The binder covers a patch of a Paenibacillus NUDIX hydrolase made up of several strands, a short helix and a polar loop. Phenylalanines and leucines give the patch a hydrophobic centre, charged residues line its rim, and one strand offers backbone for hydrogen bonding.

Target sequence: MKEPKWFYLNEMEQPERGIAFVIMVTQFQEKYVIVYNNKRKGWEFPGGTCEPGETPLNAAGRELYEETGAIRFNLEPFGIYKMNENLGMVYYASVDEFNSMSFELPNHEIGGLKLVDALPSGMSFGEMFYTFLDQWTAYPSKGTIQYDMDLTGALLKSKRCCKGETR

The starting design is a helical minibinder of 83 residues: SLMEKVRRVLEELGETGDIEEIAEAIAEVIVESMNPEEREEVHILSSEYIKDLFRRLIKEAGISDRLLRKIFRHMVRIVSQMQ

Structure prediction before any mutation:
């Protein structure tokens, strides 16, 4: 009757293969970062479709930058979600810095960007984003890896000791 | 008068303070100048009020983009600590 939509990373031999989209459960200073989608008329965690030949990691960094202006952030993948016929990699993201010009909303599909202590009711895709947050809360994190988005659009790995990080 | 206070912080700390110390001091001045409704706007990153404030900080107080990013971080922290 019911096929699982959530896949744990340790259940897959090549979890990055066949990933069509990414979603980032995103925080800044212990608040969630959500974006308003003008077409769907709902709040969402940042995310989007992988471009041809793009790794899920690069897509995650690119979408964070494009939708929120994040330029320094920490990422950890924690699961895979099946939406219809497509698989998405789901990341936890902790943003350290936004580009100040990002507040000008460079993506026409995004009608708003805000920080919240808890996800509002009426998020896009029904219970999906609330489920992702529950999955992250229960996830035994192995640690995030810090990245910077440079001026050429390249995602650069940066390894840094961060004390006081919370979930 | 807010921009005058911001410029005073820059003058007093700009030669000896590090960027985080300067950013924190400016953020404190800004948040203290806000009423409760304006403070709630700090969490709305697409807010026209916040964007206008940042344009004024750049244009009228000479705040660099790098310093502004750090000021914003401290503004969010300070407002969050008030609640």

All structures here are predicted, and every verdict on binding is computed from them rather than measured. Each round mutates the baseline, meaning the best design so far, and is compared with it.

Round 1 makes F72M in binder helix 5, where the phenylalanine rests against target F28 and F103. The variant is a poorer predicted binder and is dropped. It cannot be placed reliably on the target, so its contacts are unknown, but a flat ring of phenylalanine's size probably suits these aromatic neighbours better than a flexible chain.

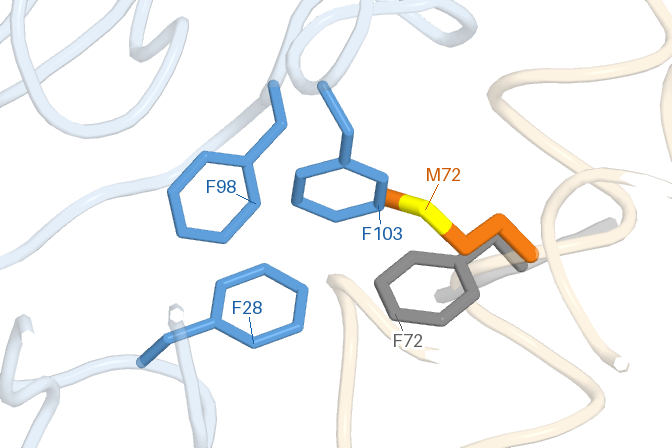
Binder F72M beside target F28, F98 and F103, with the old side chain gray, the new one orange and target residues blue. In every panel, a dashed line is a polar contact in that particular model; the discussion ignores those that don't recur across predictions.

Round 2 tries F54L+R69D. Binder F54, in helix 4, touches target F103, while R69, in helix 5, lies along target I71, F98 and N99 and forms a salt bridge with E97. The pair is expected to hurt badly. No trustworthy bound arrangement emerges; losing a ring beside F103 or putting an acid near E97 could be responsible.

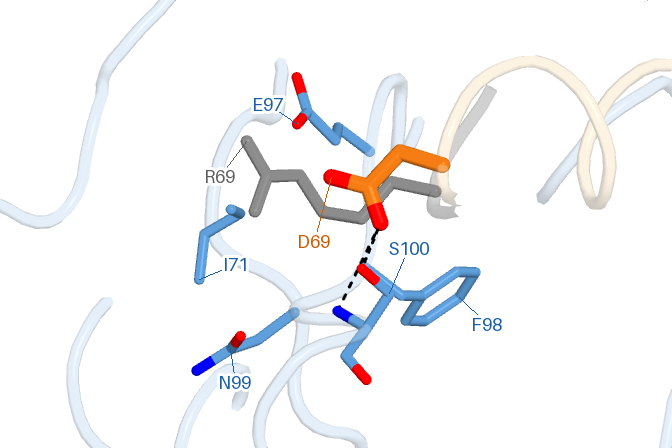
R69D with target I71, E97, F98, N99 and S100.

Round 3, K51S+R69A, replaces the same arginine along with a helix 4 lysine that leans on target F103 and E104. This gives a better predicted binder, which becomes the baseline. Binder S51 keeps the E104 contact, A69 only grazes target F98 and S100, and F54 now reaches target S100. The arginine's salt bridge is evidently dispensable. Smaller side chains may let the helices settle more comfortably, though neither mutation is tested alone.

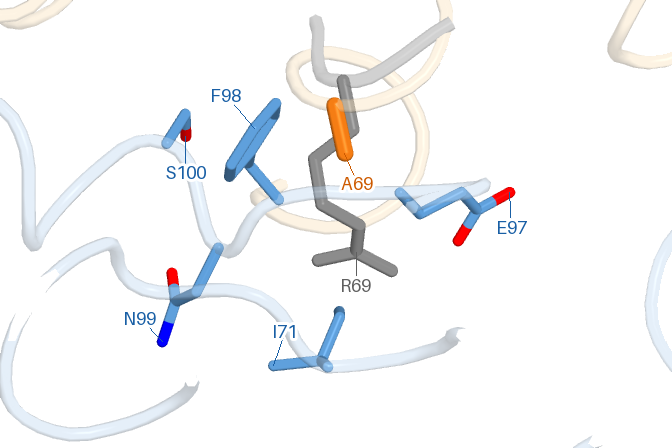
R69A with target I71 and the stretch from E97 to S100.

Round 4 is A69M+R73L, both in helix 5. The alanine hardly meets the target, whereas R73 contacts target F28 and makes a backbone hydrogen bond to Q29. Predicted binding is far poorer, so the baseline stays. Without a dependable pose, I can only suggest that methionine crowds its site or that leucine fits poorly beside the polar loop.

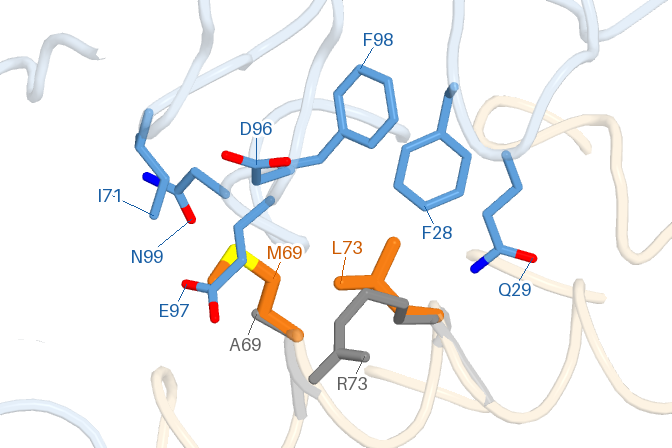
A69M+R73L laid onto the earlier design's pose, near target F28, Q29, I71, E97 and F98.

Round 5 brings S51K+R73T, restoring the lysine where serine touches target E104 and replacing the arginine beside target F28 and Q29. Together they are expected to help greatly, and both are carried forward. Binder K51 regains target F103, and T73 preserves the arginine's contacts, although binder F72 loses target F28. A compact residue apparently suffices at 73, and the lysine's return suggests that serine was not the useful part of round 3.

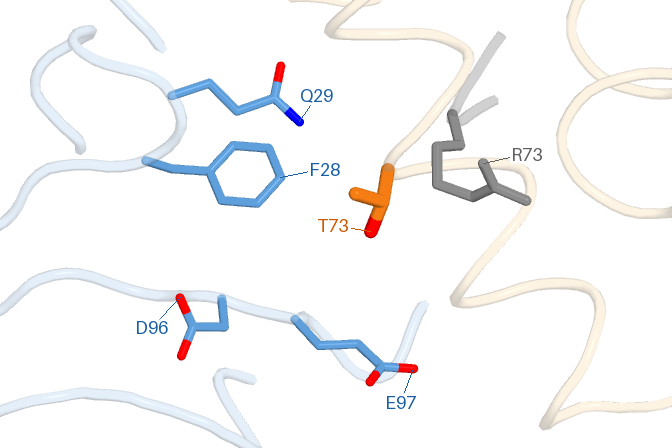
R73T with target F28, Q29, D96 and E97.

Round 6 tests L10V+H43I. Binder L10, in helix 1, has no lasting target contact; H43, in helix 3, sits against target K31 and L115 and pairs its backbone with that of L115. The result is a much poorer predicted binder. I43 holds on to L115 and the hydrogen bond but loses K31. A branched side chain may cover this spot less well than a ring, or V10 may weaken the binder's own fold.

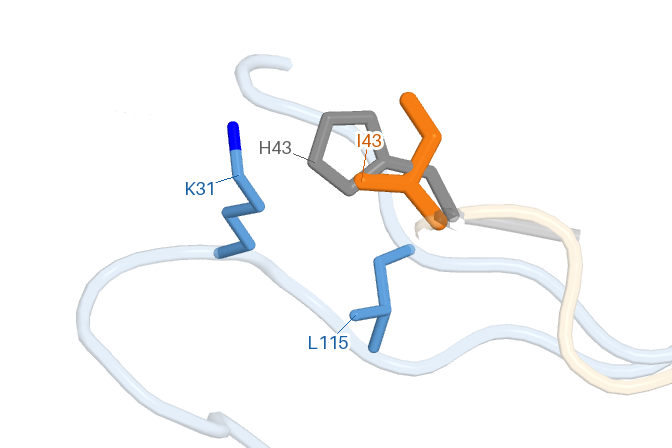
H43I beside target K31 and L115.

Round 7 changes only that histidine next to target K31 and L115, making H43F. The mutation is expected to help and joins the baseline. F43 keeps both neighbours and the backbone bond, while binder K51 slips away from target E104. With the same partners at 43, the likely gain is a more hydrophobic ring lying against the leucine and the lysine's aliphatic stem.

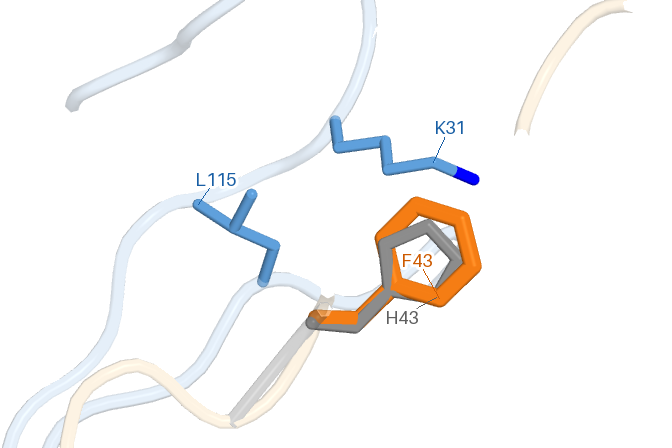
H43F beside target K31 and L115.

Round 8 makes D65H+T73R in helix 5. Binder D65 just brushes target S100, and T73 engages target F28 and Q29. This design is a far poorer predicted binder and is set aside. Yet H65 hydrogen bonds to S100 and touches target M101, R73 adds packing against Q29, and binder F72 recovers F28. The contacts do not explain the loss, a useful warning against judging a design by how much it touches.

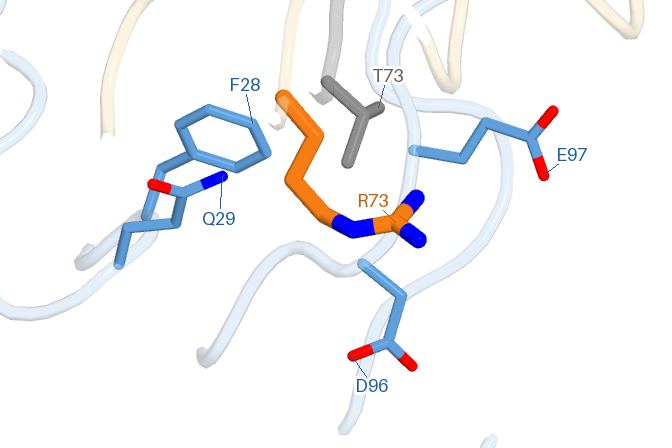
T73R with target F28, Q29, D96 and E97.

Round 9 is L45Y+R55H. Binder L45, in a loop, nestles among target F98, L113 and L115 and bonds backbone to backbone with L113; R55, in helix 4, forms a salt bridge with target E104. The combination is expected to hurt severely. Y45 sits elsewhere, reaching target E67 and I110 and pairing with the backbone of G111. Binder S46 loses its backbone pairing with L113, and H55 makes no persistent contact. Tyrosine may be too large for the leucine's place, but the missing salt bridge could matter too.

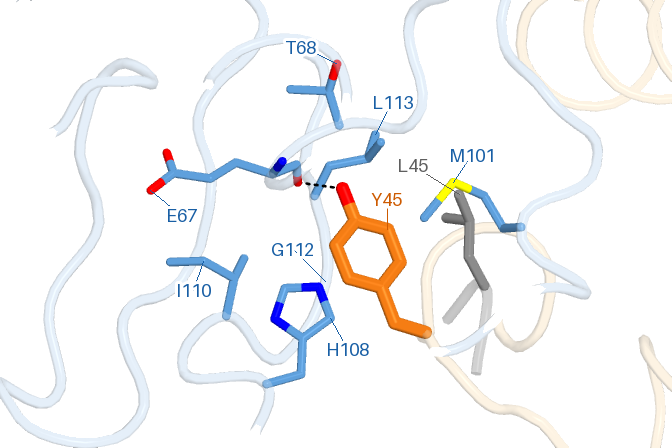
L45Y, with the old binder laid onto the new pose, near target E67, I110, G112 and L113.

Round 10 introduces I50L+S80R. Binder I50, in helix 4, makes no regular contact with the target, and S80, in helix 5, only skims target K31. A better predicted binder results, and both mutations are kept. R80 lies against target Q29 and K31, hydrogen bonds to the side chain and backbone of Q29, and forms a salt bridge with E30. L50 stays out of the interface, so the arginine's reach into the polar loop is the likelier cause, though it is not isolated.

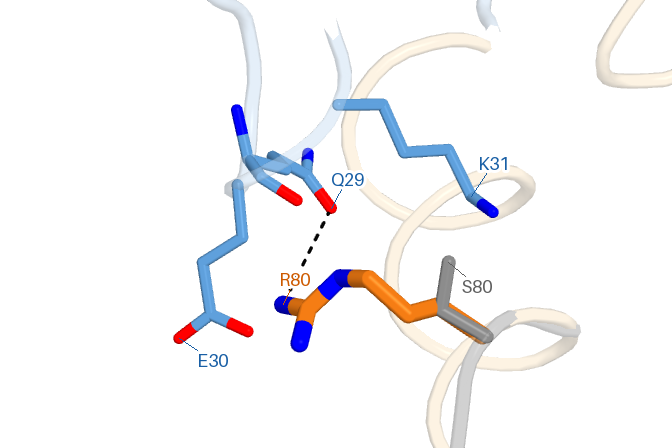
S80R with target Q29, E30 and K31.

Round 11 combines L68V+F72W in helix 5, where L68 meets target S100 and F72 now meets target F98 and F103. Predicted binding turns out much poorer. W72 spreads across target F28, F98, F103 and L115, and V68 touches F103 instead. Meanwhile binder L45, S46 and A69 lose their packing against target F98, L113 and E97, respectively. The bulky indole may displace its neighbours, although valine, a poor helix former, could share the blame.

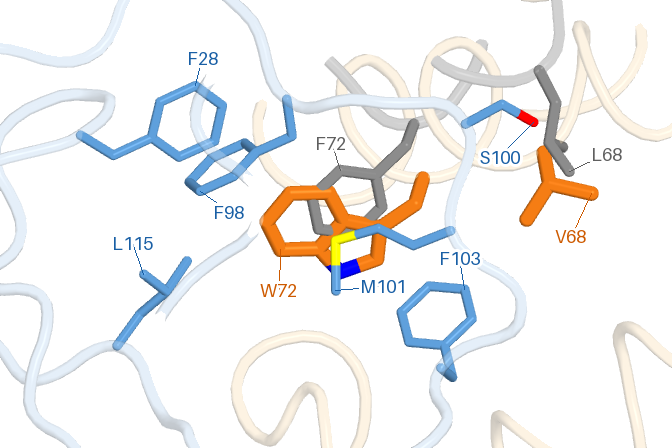
L68V+F72W among target F28, F98, S100, F103 and L115.

Round 12 tries S46P+I58V. Binder S46, in the loop, touches target G112 and L113 and hydrogen bonds to the L113 backbone; I58, in helix 4, lightly brushes target M101. These mutations are expected to hurt a great deal. P46 loses the hydrogen bonds, V58 has no stable contact, and binder L45 lets go of target F98 and L115, though I44 picks up target K114. Proline has neither an amide hydrogen nor a hydroxyl, which plausibly undoes the pairing with the strand.

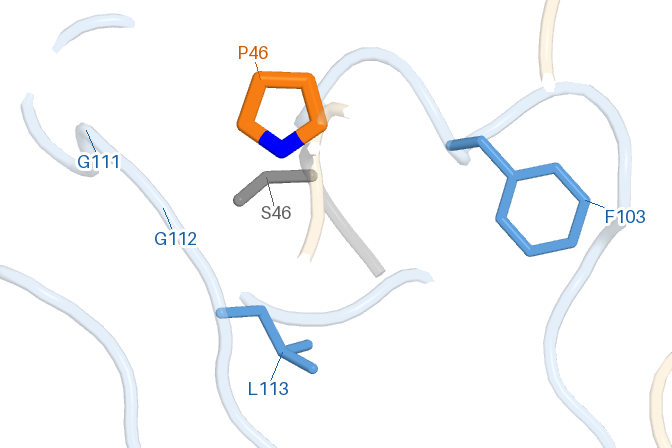
S46P with target F103, G111, G112 and L113.

Round 13 makes F43L+R77Y. Binder F43 covers target K31 and L115, and R77, in helix 5, makes a backbone hydrogen bond to target Q29. The variant is a far poorer predicted binder. Both positions keep their backbone bonds, but L43 no longer lies against L115. That points toward the lost ring, without clearing the tyrosine.

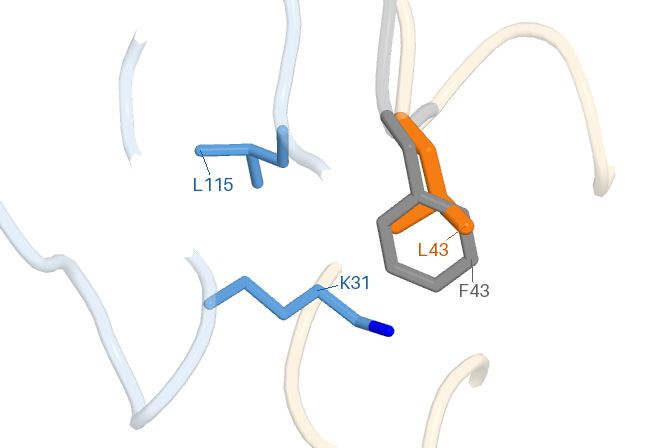
F43L beside target K31 and L115.

Round 14, F43L+L45I, replaces the same ring together with the loop leucine, which currently touches target F98, F103, L113 and L115. It too is expected to hurt substantially. L43 again gives up packing with L115, and I45 loses F98, although the backbone bonds survive. Shape seems to matter here beyond hydrophobicity, but the cost of L45I cannot be separated out.

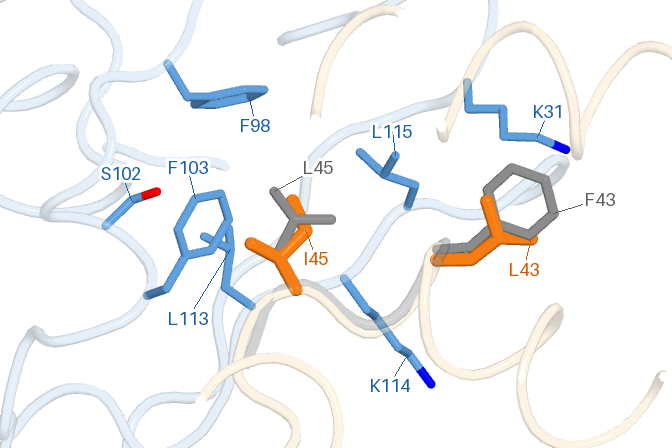
F43L+L45I with target K31, F98, F103, L113 and L115.

Round 15 tests A69E+R77W. In the baseline, A69 rests against target E97, and R77 has its backbone bond to target Q29. The outcome is a poorer predicted binder. W77 retains that bond, while E69 touches target N99 and S100 and brings its negative charge close to E97, which binder K70 now lies against. Repulsion is a reasonable inference and would also fit the aspartate in round 2, though both acids come with a second mutation.

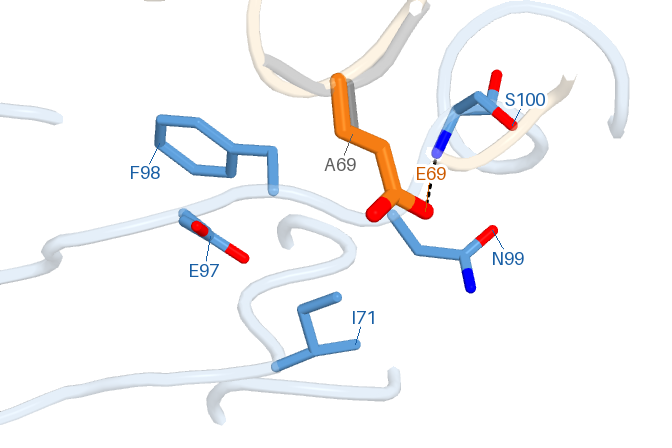
A69E with target I71, E97, F98, N99 and S100.

Round 16 makes F72Y, adding a hydroxyl to the ring that contacts target F98 and F103. Predicted binding is essentially unchanged, and the baseline keeps phenylalanine. Y72 holds F98 but not F103, and binder L45 gains target K114. A ring of similar size appears to be tolerated, with no evident benefit from the hydroxyl.

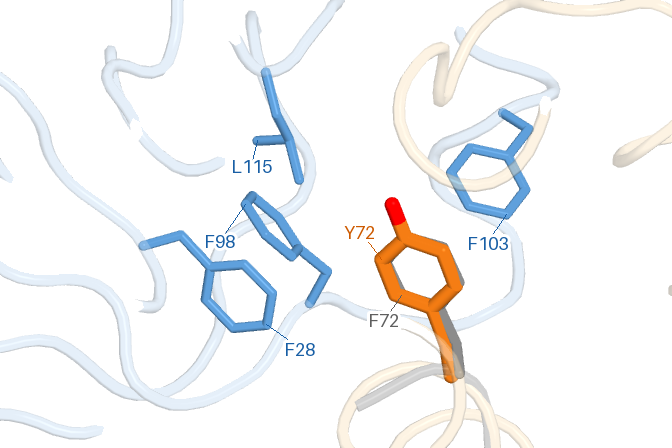
F72Y among target F28, F98, F103 and L115.

The best design overall is the one from round 10. It carries H43F+I50L+R69A+R73T+S80R and is a far better predicted binder than the start, with a confidently modelled interface.

Final sequence: SLMEKVRRVLEELGETGDIEEIAEAIAEVIVESMNPEEREEVFILSSEYLKDLFRRLIKEAGISDRLLAKIFTHMVRIVRQMQ

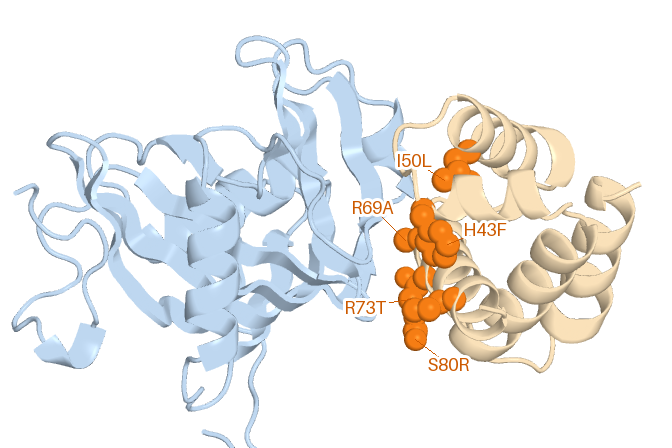
The whole final complex, with the target pale blue, the binder pale orange and side chains that differ from the start as orange spheres.

For this target, the predictions favor closely fitted hydrophobic side chains next to backbone pairing with its strand. Binder F43, L45 and S46 supply that pairing with target L113 and L115, with phenylalanine preferred at 43 and leucine and serine best left in place. Binder F54, V76 and a phenylalanine or tyrosine at 72 cover the aromatic centre of target F28, F98 and F103, with K51 alongside. At the rim, the favored design has small residues at 69 and 73, and arginines at 55 and 80 reaching target E104 and E30.

The predictions argue against methionine at binder position 72. With the caution that these come from paired mutations, they also disfavor isoleucine or leucine at 43, tyrosine at 45, proline at 46, an acid at 69 and tryptophan at 72.